The binder covers a mostly helical surface of an ABM domain-containing protein from Micromonospora, along with an adjoining loop and strand. The patch mixes nonpolar side chains with polar and charged ones.

Target sequence: MSVITLTQFTIEPGVAGALRTRHTELVAAIRSATPGLVEARLGSVDEQTWVGIWRWDCAEHLQAARRIAPDLPETAAAFSLARAITADDVAVVDEH

The binder is an antibody Fv with a heavy chain (HC) and a light chain (LC), each numbered sequentially.

Starting design: VH: QVHLEESGGGLVKPGGSLRLSCVASGFTFSDYYMSWIRQAPGKGLEWLSYISNSGDDTSNADSMKGRFTISRDNARSSLYLQVHSLRVEDTAVYYCARAFPPRKVENFFFTHWGQGTLVTVSS VL: QSALTQPPSASGTPGQRVTISCSGSSSIIGRKGIHWYQQLPGTAPKLLIYSNEVRASGVPDRFSGSRSGTSASLAISGLRSEDEADYYCAALDLSRDVYVFGTGTKVTVL

Every structure and binding effect here comes from computation, with nothing measured. Each step mutates the current lead, the best design so far. At first that is the starting design, which has no reliable placement on the target.

## Step 1: LC 54

Problem: Say whether V to G at LC position 54 raises predicted binding.

Solution: It doesn't; it lowers it, so valine stays. Glycine removes a side chain from CDR-L2 and frees the backbone, but neither design docks reliably, so contacts cannot explain the loss.

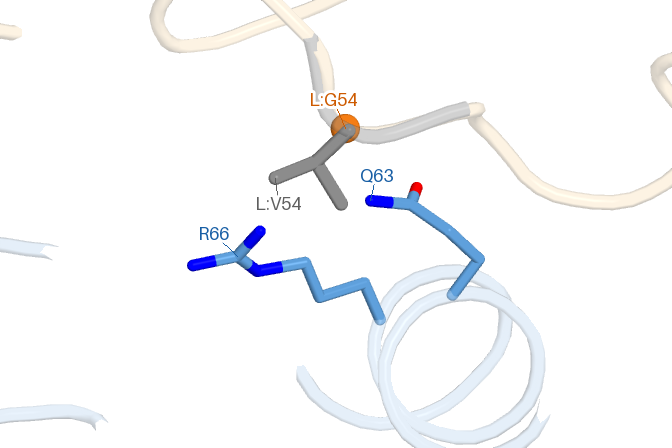
V (gray) to G (orange) at LC position 54, overlaid in the variant's pose, with target Q63 and R66 in blue. Each close-up shows one of several predicted models, with close polar atoms joined by dashes; the text counts only contacts that most of the models share.

## Step 2: HC 32

Problem: Is Y to R at HC position 32 bad news for binding?

Solution: Yes, predicted binding suffers, and tyrosine stays. The mutation trades an aromatic ring in CDR-H1 for a flexible positive side chain. With both poses uncertain, the cause remains open.

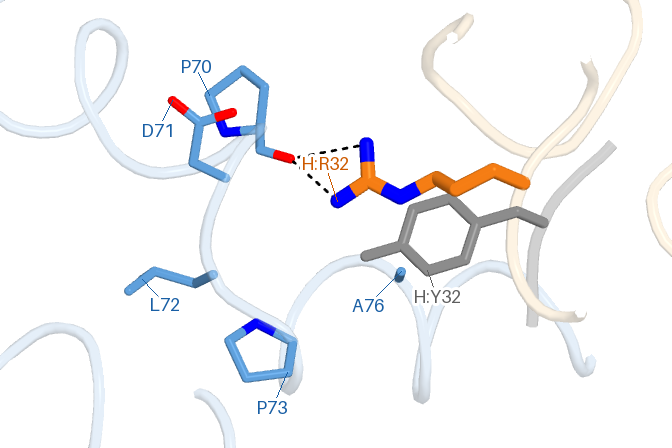
Y to R at HC position 32, with target P70, D71, L72, P73 and A76.

## Step 3: HC 31 and LC 54

Problem: Does D to Y at HC position 31, with V to I at LC position 54, improve or worsen binding?

Solution: It improves predicted binding, and this variant becomes the current lead. A credible pose emerges, with HC Y31 in CDR-H1 lying against target A76, A77 and S80, and LC I54 against target R66 and R67. Small helix residues plausibly leave room for a broad ring, while isoleucine may suit the arginines' hydrocarbon stems. Neither mutation can claim the gain alone.

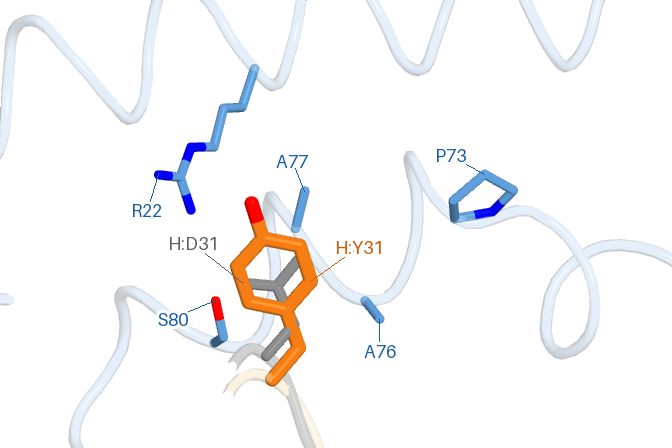
D to Y at HC position 31, with target R22, A76, A77 and S80.

## Step 4: HC 31 and LC 55

Problem: Make a call on Y to V at HC position 31 plus R to P at LC position 55: keep, cut, or indifferent?

Solution: Cut; predicted binding worsens sharply, and the pose becomes uncertain. Valine probably cannot cover target A76, A77 and S80 as tyrosine does. In CDR-L2, LC R55 rests against target R67 despite their like charges; proline removes that repulsion but may also lose the packing or bend the loop. Either mutation could be responsible.

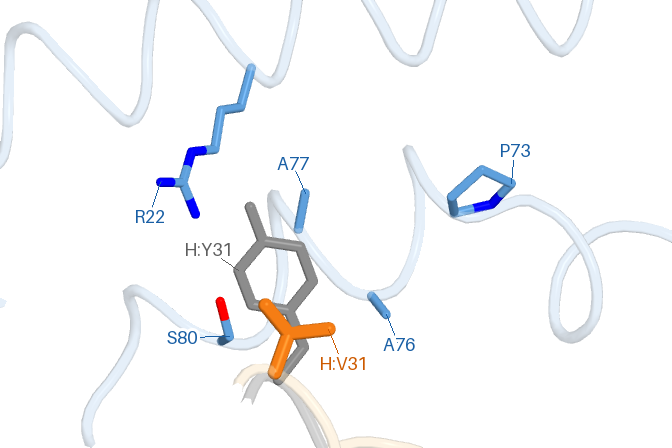
Y to V at HC position 31, with target A76, A77 and S80.

## Step 5: HC 102

Problem: True or false: the variant with P to R at HC position 102 would outperform the current lead.

Solution: False, it is predicted to underperform badly. This CDR-H3 proline sits against target F79 and S80, whereas the arginine variant finds no dependable pose. A compact, rigid ring probably shapes the loop and fits where a long, charged side chain cannot.

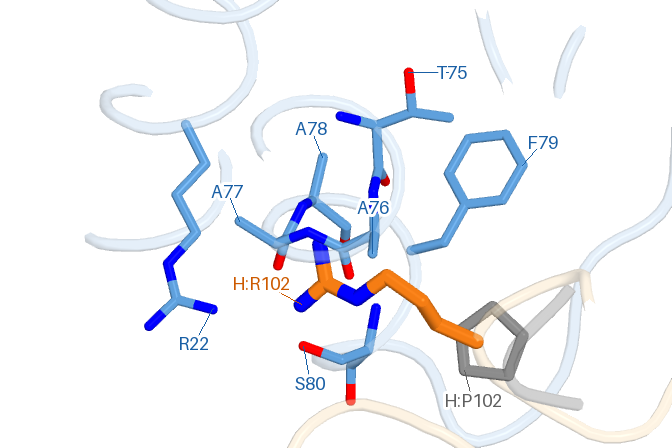
P to R at HC position 102, overlaid in the earlier pose, with target A76, F79 and S80.

## Step 6: HC 31

Problem: Say whether Y to K at HC position 31 raises binding.

Solution: It doesn't; predicted binding falls steeply, and tyrosine stays. Its contacts with target A76, A77 and S80 give way to an unsettled pose. This lone mutation shows that the position matters, and suggests that a flexible, charged chain cannot stand in for the ring.

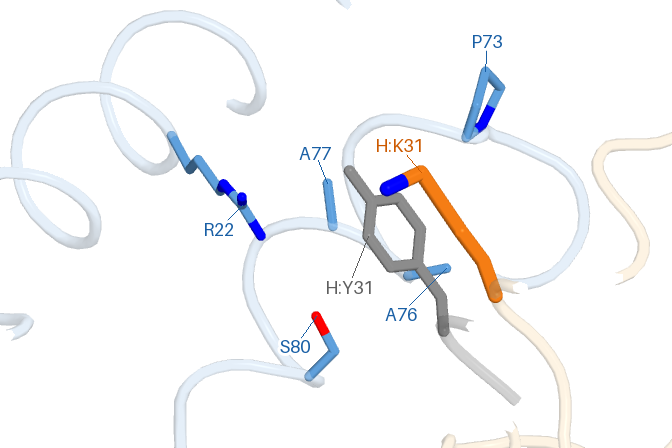
Y to K at HC position 31, with target A76, A77 and S80.

## Step 7: HC 103 and 112

Problem: Is R to W at HC position 103, with H to Y at HC position 112, bad news for binding?

Solution: Yes, modelled binding suffers, and both CDR-H3 mutations are dropped. HC R103 hydrogen-bonds to the backbone of target A82 and lies along A82, R83 and I85; tryptophan meets target F79 and I85 but lacks that bond. HC Y112 gains a hydrogen bond to target D71, which histidine only grazes, while HC P101 loses contact with target F79. The losses seem to outweigh the gains.

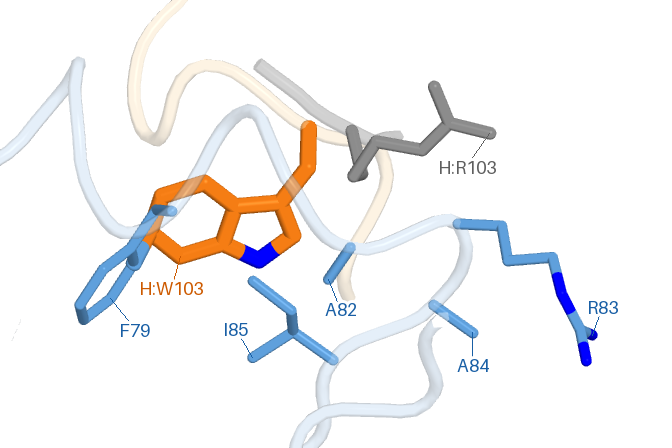
R to W at HC position 103, with target F79, A82, R83 and I85.

## Step 8: HC 100

Problem: Can you tell whether F to L at HC position 100 improves or worsens binding?

Solution: It worsens predicted binding, so phenylalanine stays. This CDR-H3 ring nestles against target P70, T75 and F79, and with leucine the placement becomes doubtful. Being hydrophobic is apparently not enough; the ring's size and flat shape probably count too.

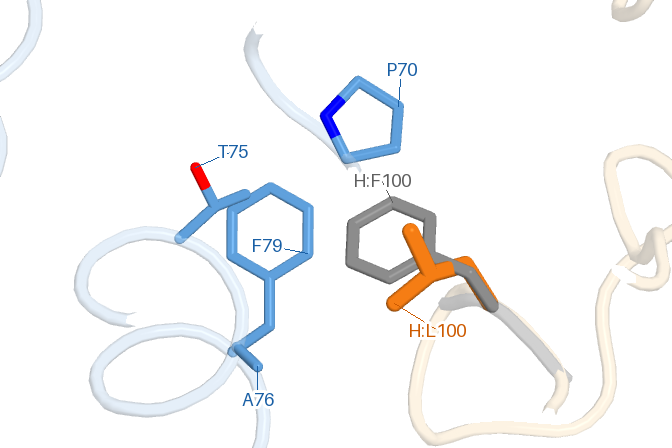
F to L at HC position 100, overlaid in the earlier pose, with target P70, T75 and F79.

## Step 9: HC 31 and LC 57

Problem: What is your call on Y to V at HC position 31 plus S to T at LC position 57: keep, cut, or indifferent?

Solution: Cut; computed binding is much worse, with no trustworthy pose. LC S57 in CDR-L2 only brushes target R67 and D71, so removing tyrosine from target A76, A77 and S80 is the likelier cause, although this pair does not isolate it.

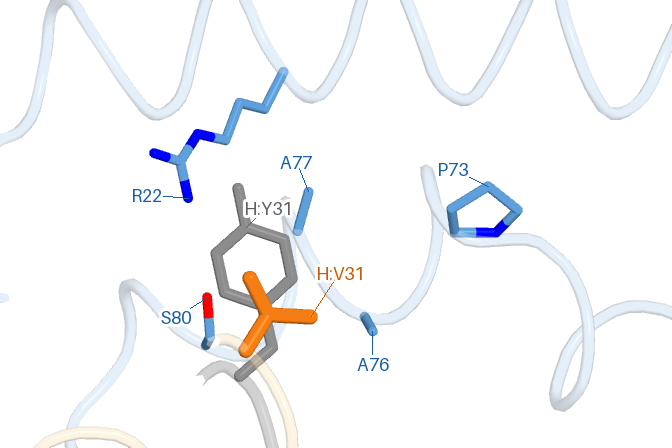
Y to V at HC position 31, with target P73, A76, A77 and S80.

## Step 10: HC 100 and LC 32

Problem: True or false: F to I at HC position 100, with K to S at LC position 32, would outperform the current lead.

Solution: False, the pair is predicted to underperform. The pose changes, and HC I100 meets target I68 and L72 instead of phenylalanine's partners, target P70, T75 and F79. In CDR-L1, LC K32 hydrogen-bonds to the backbone of target A87, while the shorter serine makes no lasting contact. Either loss could let the binder shift.

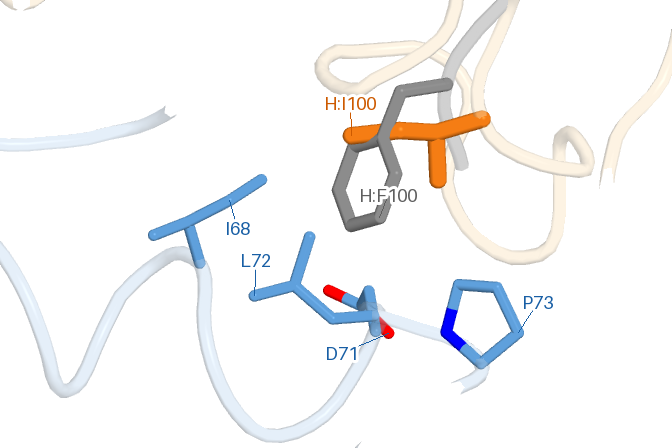
F to I at HC position 100, overlaid in the variant's pose, with target I68, D71, L72 and P73.

## Step 11: HC 32 and 100

Problem: Say whether Y to W at HC position 32, with F to I at HC position 100, raises binding.

Solution: It doesn't; it greatly lowers predicted binding, and the pair is dropped. HC Y32 normally touches target A76, and HC F100 target P70, T75 and F79, but the variant has no clear placement. Tryptophan may crowd the helix while isoleucine covers too little of it.

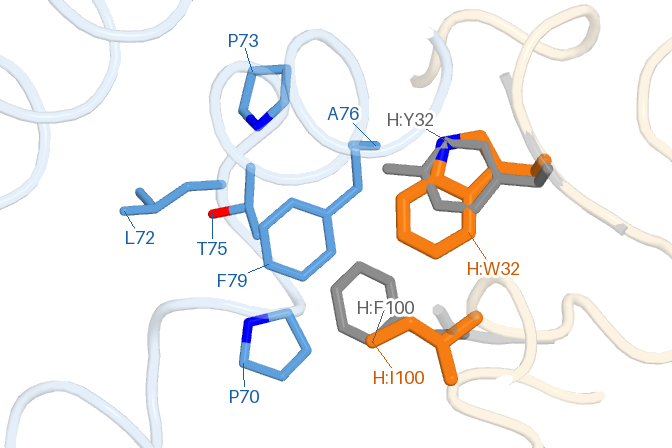
Y to W at HC position 32 and F to I at HC position 100, overlaid in the earlier pose, with target P70, T75, A76 and F79.

## Step 12: HC 31 and 109

Problem: Frankly, is Y to D at HC position 31, with F to Y at HC position 109, bad news for binding?

Solution: Yes, predicted binding suffers heavily, and the pose is no longer reliable. Restoring aspartate removes the ring covering target A76, A77 and S80, a likely cost given step 6. Adding a hydroxyl where HC F109 in CDR-H3 meets target P70 may also contribute. Neither is kept.

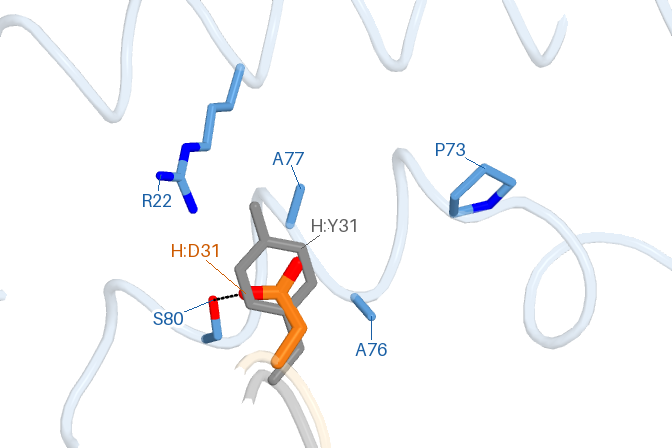
Y to D at HC position 31, with target A76, A77 and S80.

## Step 13: HC 107 and LC 92

Problem: Does N to L at HC position 107, with L to F at LC position 92, improve or worsen binding?

Solution: It improves modelled binding, and both mutations join the current lead. Neither position, in CDR-H3 and CDR-L3 respectively, consistently touches the target before or after, so direct contacts do not explain the gain. Better packing within the antibody is one possibility.

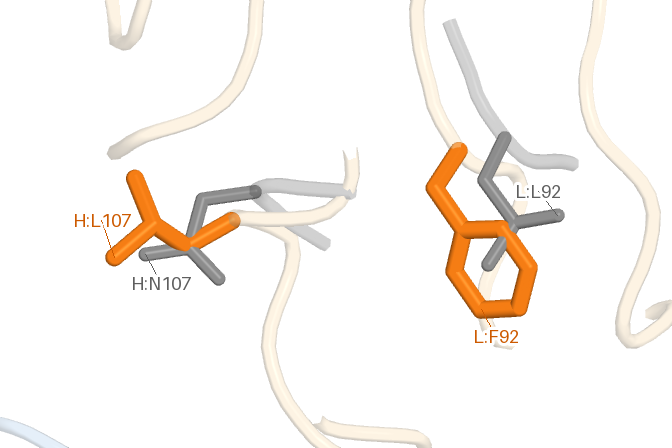
N to L at HC position 107 and L to F at LC position 92, with no target residue near enough to draw.

## Step 14: HC 104

Problem: Make a call on K to L at HC position 104: keep, cut, or indifferent?

Solution: Keep; predicted binding improves, giving a new current lead. In CDR-H3, lysine only skims target A84 and I85, whereas leucine settles against target F79 and I85, plausibly a better match for those nonpolar side chains. HC P102 gains contact with target A76, and HC R103 regains its packing and backbone hydrogen bond at target A82, though HC F100 loses target F79.

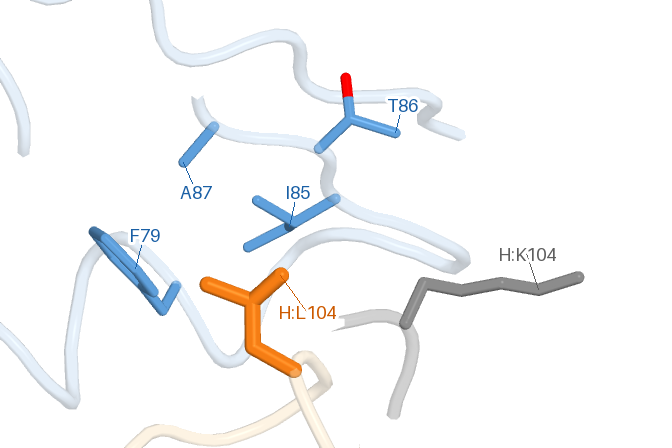
K to L at HC position 104, overlaid in the variant's pose, with target F79, I85, T86 and A87.

## Step 15: LC 94

Problem: True or false: the variant with L to S at LC position 94 would outperform the current lead.

Solution: False, it is expected to underperform, so leucine stays. Neither residue at this CDR-L3 position holds a target contact, yet HC P102 loses target A76 and HC L104 loses target F79. LC L94 may therefore support CDR-H3 indirectly.

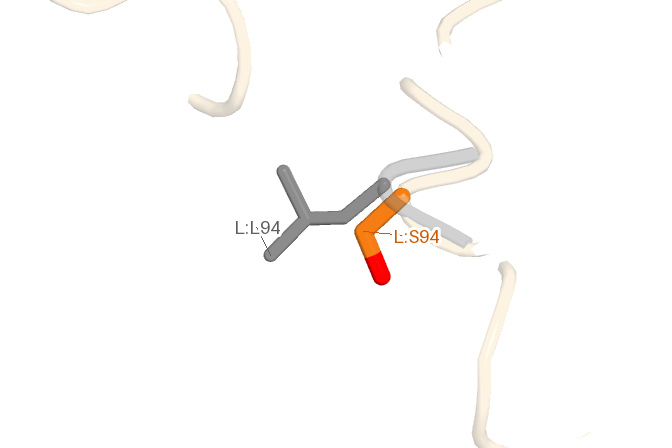
L to S at LC position 94, with no target residue near enough to draw.

## What the target wants

The best design comes from step 14 and is predicted to bind far better than the start, with a confidently modelled interface. Its HC carries D to Y at position 31, K to L at position 104 and N to L at position 107. Its LC carries V to I at position 54 and L to F at position 92.

Final design: VH: QVHLEESGGGLVKPGGSLRLSCVASGFTFSYYYMSWIRQAPGKGLEWLSYISNSGDDTSNADSMKGRFTISRDNARSSLYLQVHSLRVEDTAVYYCARAFPPRLVELFFFTHWGQGTLVTVSS VL: QSALTQPPSASGTPGQRVTISCSGSSSIIGRKGIHWYQQLPGTAPKLLIYSNEIRASGVPDRFSGSRSGTSASLAISGLRSEDEADYYCAAFDLSRDVYVFGTGTKVTVL

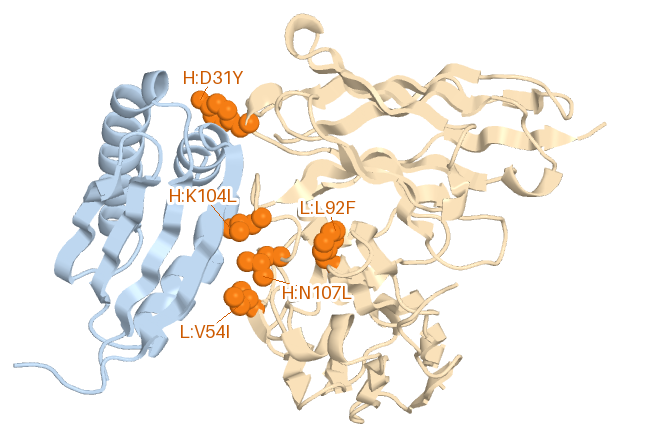
The final complex, with the target pale blue, the binder pale orange and side chains that differ from the start as orange spheres.

The predictions favor rings against the helical surface: HC Y31 on target R22, A76, A77 and S80, HC Y32 on target A76, and HC F100 and F109 on target P70. Around target F79 they favor compact nonpolar side chains, namely HC P101, P102 and L104, with the leucine also reaching target I85.

Polar groups anchor this patch through hydrogen bonds to the target's backbone: HC N53 to S80, HC R103 to A82 and R83, and LC framework residue Y50 to R66 and R67. LC I54 adds packing against target R67. Away from direct contact, the predictions favor hydrophobic residues at LC 94 and, tested only as a pair, HC 107 and LC 92.

They argue against lysine at HC 31, arginine at HC 102, a smaller aliphatic side chain at HC 100 and serine at LC 94. Valine or aspartate at HC 31 and tryptophan at HC 32 or 103 also look unfavorable, though only paired mutations support that reading.